Mutating a minibinder against a CYTH domain-containing protein

The target was a bacterial CYTH domain-containing protein.

Target sequence: MPQEIERKFILSKIPKDLPALKIKQGYLQLDKNCTIRVRSTISSTNTKDTLTIKGPTSTSGMSRYEYETKLSKPESINLFKICHKPIIEKTRYIYIHENMKWELDKFHGDNQGLLIGEIELKTESIEFDIPSFVLREVTGEKRYYNSMLQQHPYKKWANKT

Starting binder: SSSSSELDRFIRYARRALRQLRQRLQELLLEQQAQRAREQGQEEEEEEEEEEWRRRRRGRDGNFGEFIYRLFRLFDRIEEFLDSQEHQ

Folding the sequences together gives this model.
């Protein structure tokens, strides 16, 4: 069974001139113990549509079981029609730092102003260099999960004291 | 032990989530069918033109029903995968 292992960070900025992907994602199921999402990822050369089922996060906050499969375009279109609203939209920039791939997300719409960096790891114990534009780690902080940002967008809580 | 326990929880939660999503899709399909029945009941006088219009509409809106069926087949495959993980 595949596990996703990742750490998540708040960013001060995103470096210029990085390869970019446009991401739309909606949630079909938002249970706290299991989410089902549809995602469309658009690059300069193609579009990839996927359905992902994610389990609960481990006690460390880094690991989740997941199942992912490709969708046909008709499947994706119809799944987006029945997703809970709003749909999350973000631009993902790909950044290589010390041979490690970082995904730097700039959120749009109701989550505008949020910059998140993610790094997928082979094990929870891997050490890696932190880029200078990383402000703090938020791994395991549920308010920064995409599924929670869909339900409780950044703009609704980031302006509170 | 915690990794095995977490996998078992994932399988249970994924099955529940898929069952709930199937129920939602079934409700949407039934709602669409009810809407079509109301529309067809209101247009009885010009049967030949009505049949042509319904054929065109069925060709477009019937695709939604077919896509729901395709989504159920996708969910069947996911559940088969989950079943294979339970017996590891």
């Amino acid at each position: 069974m595949p596990q996703e292992i990742e750490r998540k960070f708040i960013l001060s900025k995103i470096p210029k001139d990085l390869p970019a992907l446009k991401i739309k994602q909606g949630y079909l199921q938002l249970d706290k113990n299991c989410t089902i999402r549809v995602r469309s990822t658009i690059s300069s050369t193609n579009t990839k549509d996927t359905l992902t089922i994610k389990g609960p996060t481990s006690t460390s906050g880094m690991s989740r079981y997941e199942y992912e499969t490709k969708l046909s375009k008709p499947e994706s279109i119809n799944l987006f029609k029945i997703c809970h609203k709003p749909i999350i939209e973000k631009t993902r920039y790909i950044y290589i730092h010390e041979n490690m791939k970082w995904e730097l997300d700039k959120f749009h719409g109701d989550n505008q102003g949020l910059l998140i960096g993610e790094i997928e790891l082979k094990t929870e114990s891997i050490e890696f260099d932190i880029p200078s534009f990383v402000l703090r780690e938020v791994t395991g902080e549920k308010r920064y999960y995409n599924s929670m940002l869909q339900q409780h967008p950044y703009k609704k809580w980031a302006n509170k004291t | 032990s915690s990794s095995s326990s977490e996998l078992d929880r994932f399988i249970r939660y994924a099955r529940r989530a898929l069952r709930q999503l199937r129920q939602r899709l079934q409700e949407l399909l039934l709602e669409q069918q009810a809407q079509r029945a109301r529309e067809q009941g209101q247009e009885e006088e010009e049967e030949e033109e009505e049949e042509e219009w319904r054929r065109r509409r069925r060709g477009r809106d019937g695709n939604f029903g077919e896509f729901i069926y395709r989504l159920f087949r996708l969910f069947d495959r996911i559940e088969e995968f989950l079943d294979s993980q339970e017996h590891q």

All structures and changes in binding were computed rather than measured.

Round 1. E6K/R9H/Q20H/L74V altered binder helices 1 and 3. E6 had grazed target Y65, R9 had no lasting partner, Q20 had hydrogen-bonded to target Q29, and L74 had brushed target T69, L71 and E75. The predicted effect on binding was strongly unfavorable. The variant could not be placed reliably, and no single mutation could be blamed.

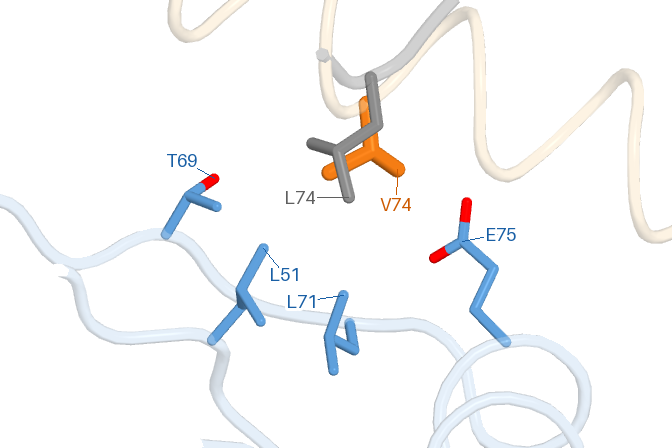
L74→V near target L51, T69, L71 and E75, with the old side chain gray, the new one orange and target residues blue. Dashes in these pictures mark polar contacts in a single prediction; a bond that most other predictions lack is treated as absent in the text.

Round 2. S3L/F10Q/A17Q/Q20S changed helix 1. S3 had made a backbone hydrogen bond to target Y65, and F10 had nestled among target M1, I53, K54, G55, Y65 and E66. A17 and Q20 had both met target Q29. The variant was predicted to engage the target far less strongly than the current lead, still the starting design. No dependable complex emerged, perhaps because polar glutamines replaced nonpolar contact residues.

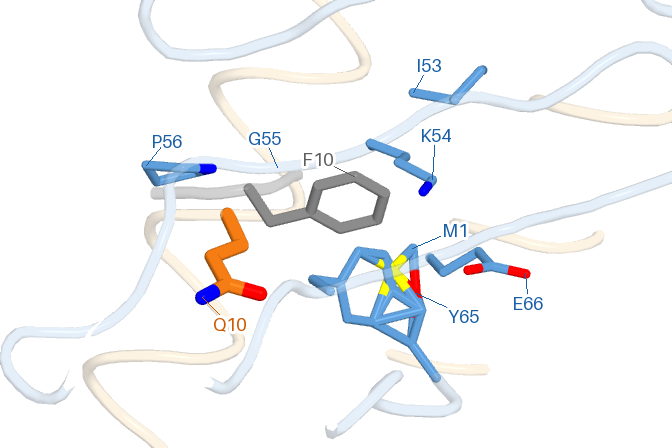
F10→Q beside target M1, I53, G55 and Y65.

Round 3. F75→Y added a hydroxyl to a helix 3 ring that had skimmed target L51. Modelled binding stayed about the same, and the mutation was dropped. Tyrosine found no lasting partner, and binder L71 lost target E75. Position 75 appeared peripheral.

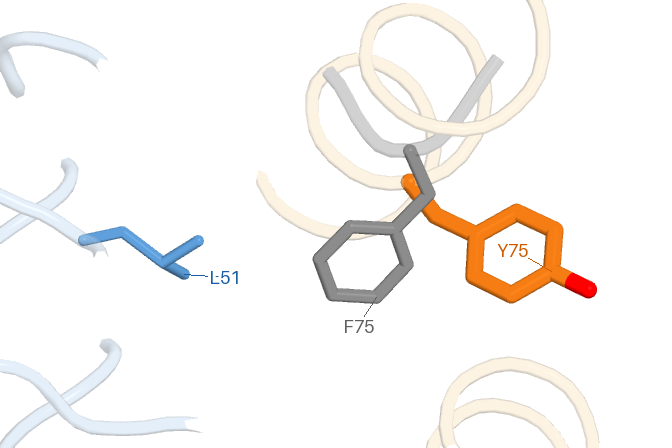
F75→Y near target L51.

Round 4. L21→W enlarged a helix 1 residue that had rested against target L28 and I36. It yielded a binder predicted to grip less firmly than the current lead. Tryptophan kept target L28 and reached I82, but left I36. Binder A17 and L18 lost nonpolar contacts, and Q20 its hydrogen bond, suggesting that the bulky ring crowded the helix away.

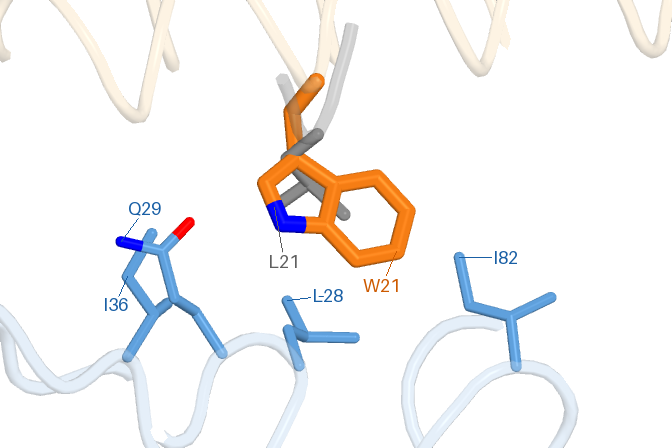
L21→W among target L28, Q29, I36 and I82.

Round 5. Y13→W replaced a helix 1 ring lying against target loop residues N33 and P56. The computed consequence was roughly preserved binding, so the current lead stood. Tryptophan touched the same residues, and its extra surface apparently added nothing.

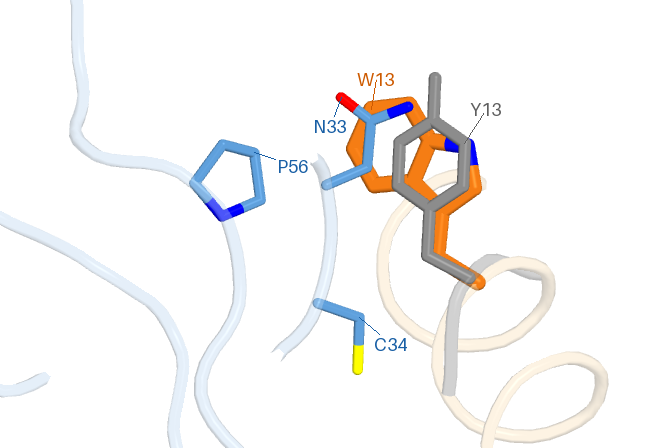
Y13→W beside target N33, C34 and P56.

Round 6. F10E/L21H/F64L/L82W altered both contact helices. F10 had filled the site around target I53 and Y65, and L21 had met target L28 and I36. F64 and L82 had only grazed target N78 and M1, respectively. The prediction was strongly unfavorable, with no reliable placement. Burying a charged glutamate at position 10 would be costly, though the other mutations may have contributed.

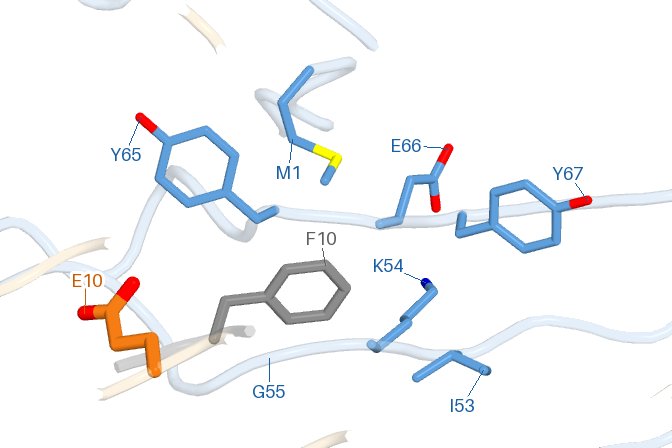
F10→E, overlaid on the earlier design's pose, near target M1, I53, Y65 and Y67.

Round 7. F10→I alone replaced the ring seated among target M1, Y65 and the stretch from I53 to G55. The variant was predicted to bind far less strongly than the current lead, and its position became uncertain. Being nonpolar was evidently not enough: isoleucine is shorter and branches near the backbone, so it probably could not fill the site.

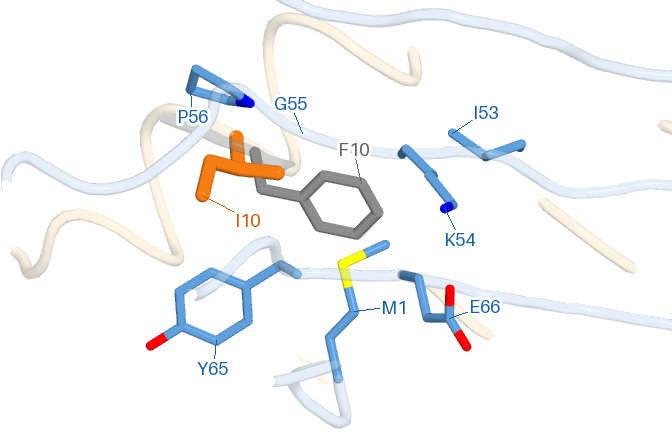
F10→I among target M1, I53, G55 and Y65.

Round 8. L18→P changed a residue within helix 1 that had leaned on target I53. Predicted binding weakened greatly, and no credible complex was found. Proline cannot donate a backbone hydrogen bond and likely distorted the helix.

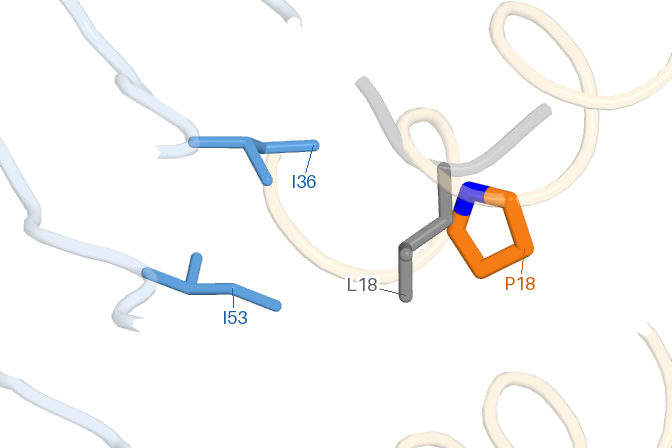
L18→P near target I36 and I53.

Round 9. R9→M removed a charge from a helix 1 position with no lasting target contact. It gave about the same expected grip as the current lead and was set aside. Methionine found no partner either, while binder F67 and L71 lost target P74 and E75, respectively.

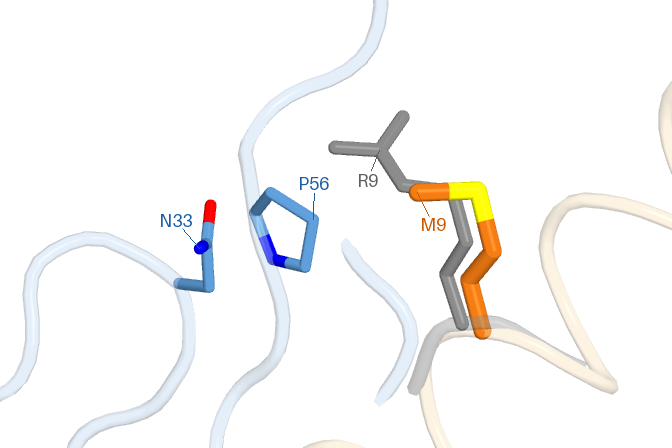
R9→M near target N33 and P56.

Round 10. E6→Q neutralized a helix 1 side chain that had only brushed target Y65. The predicted consequence was stronger binding, and this variant became the current lead. Glutamine settled against target Y65, plausibly because a neutral amide sheds water more easily than a carboxylate. The helix 3 contacts lost in round 9 disappeared here too, so they seemed dispensable.

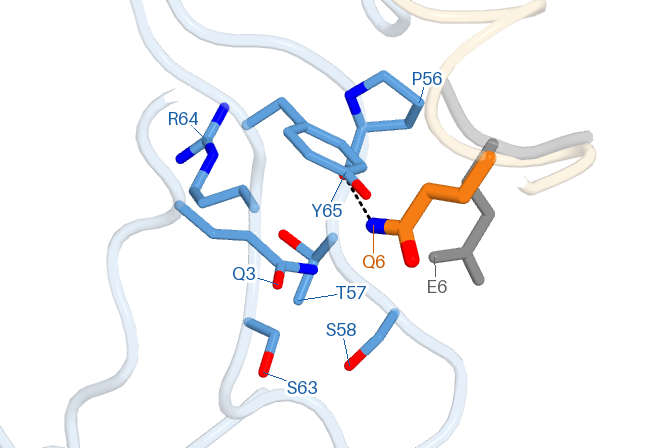
E6→Q near target P56, T57, R64 and Y65.

Round 11. L74→V, now on its own, shortened a helix 3 residue that had lightly touched target L51, T69 and L71. The computed effect was unfavorable, and the current lead remained. Valine sat against target L71. Binder A17 lost target C34, but new contacts included a salt bridge from binder R16 to target D31. The contacts did not explain the decline; valine's poorer helix-forming tendency might.

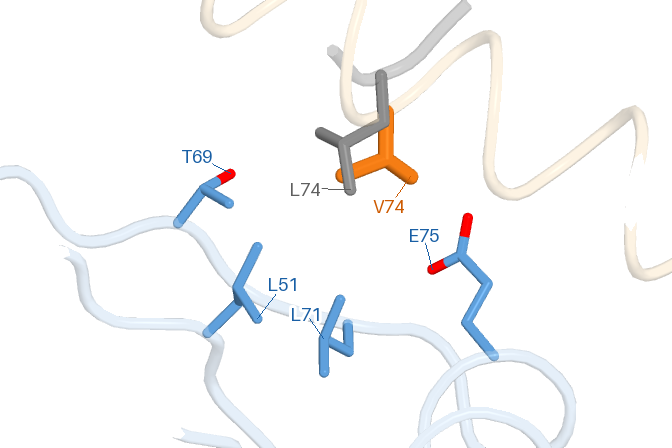
L74→V beside target L51, T69, L71 and E75.

Round 12. F10M/F67L/I78P/Q85R touched both helices. F10 had occupied its usual site, F67 had met target N78, I78 had rested on target I53 and Y67, and Q85 had hydrogen-bonded to the backbone of target M1. The variant was predicted to bind about as strongly as the current lead and was not kept. The binder shifted, with P78 and R85 disengaged and binder L25 and L28 reaching target L79 and N78. M10 retained most of the ring's contacts, suggesting that a long, unbranched nonpolar chain could fit, at least in this combination.

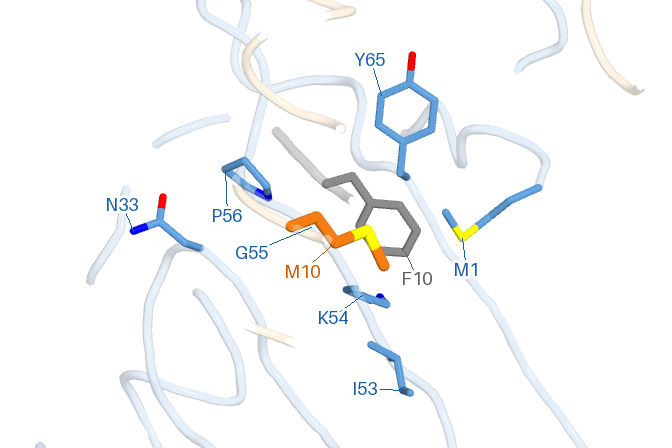
F10→M among target M1, I53, G55 and Y65.

Round 13. L71→I reshaped a helix 3 residue that had contacted target L79. Modelled binding strengthened, making this the current lead, with Q6 retained. Isoleucine kept target L79 and added E75, so its branching probably suited the surface of that target helix better.

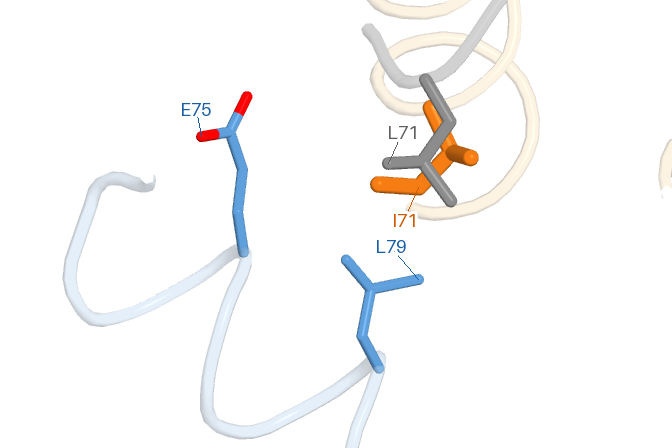
L71→I beside target E75 and L79.

Round 14. Y13A/A17G/F67S/S84E mostly shrank side chains. Y13 had touched target N33 and P56, A17 target C34 and I36, and F67 target N78 and L79; S84 had no lasting partner. The result was a firmer predicted grip, and all four mutations joined the current lead. A13 and G17 made backbone hydrogen bonds with target Q29. S67 hydrogen-bonded to target N78 and touched P74, while E84 stayed free. Smaller residues may have let the helices approach more closely, but no mutation could be credited alone.

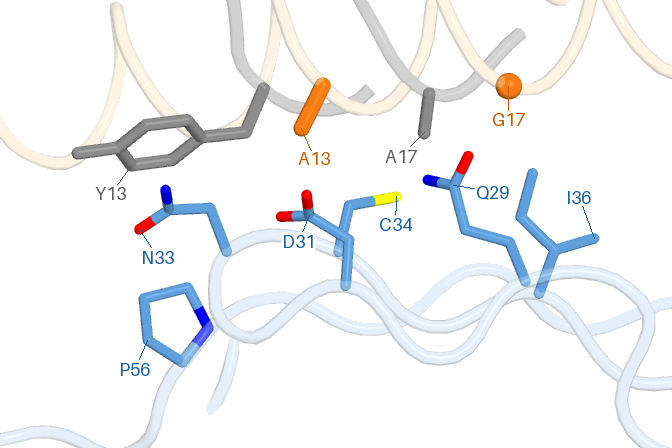
Y13→A and A17→G near target Q29, N33, C34, I36 and P56.

Round 15. R16P/I68Q/F75M/F81Y again altered both helices. R16 had formed a salt bridge with target D31, I68 had met target N78, F75 had skimmed target L51 and L79, and F81 had covered target M1, P2 and Y67. The computed consequence was weaker binding, so the current lead held. The salt bridge and A13's hydrogen bond vanished, Q68 only grazed its partner, and M75 had none. Y81 kept target Y67 and hydrogen-bonded to Y65 but left M1 and P2. Proline in helix 1 was a plausible, unisolated cause.

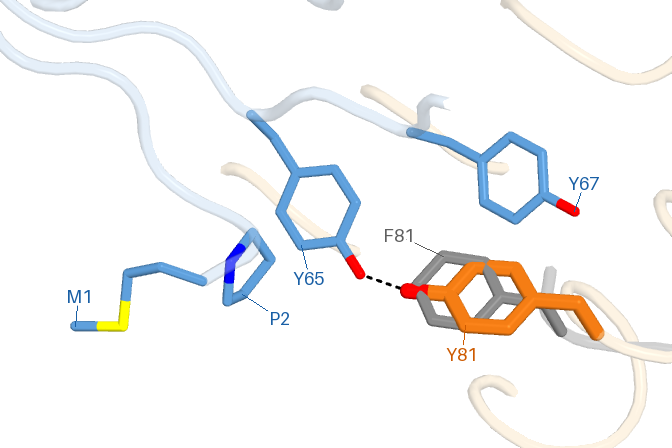
F81→Y near target M1, P2, Y65 and Y67.

The best design came from round 14 and carried E6Q/Y13A/A17G/F67S/L71I/S84E. It was predicted to bind far better than the start, with a confidently modelled interface.

Final binder: SSSSSQLDRFIRAARRGLRQLRQRLQELLLEQQAQRAREQGQEEEEEEEEEEWRRRRRGRDGNFGESIYRIFRLFDRIEEFLDEQEHQ

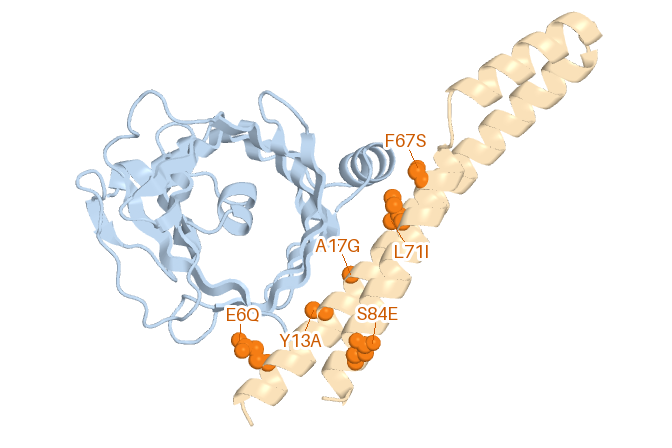
The final complex, with the target pale blue, the binder pale orange and side chains that differ from the start as orange spheres.

On binder helix 1, the predictions favored phenylalanine at position 10 among target M1, I53 and Y65, neutral glutamine at 6 against target Y65, and leucine at 21 against target L28 and I36. Small residues at 13 and 17 near target Q29 were favored as a set with serine at 67 by target N78. The best design also paired binder R16 with target D31.

On helix 3, they favored isoleucine at 71 against target E75 and L79, and leucine over valine at 74. Binder I78, F81 and Q85 covered the region around target Y67 and M1, though their individual worth was untested. The predictions argued against proline within helix 1, tryptophan at 21 and isoleucine at 10, and, less directly, against polar or charged side chains at 10.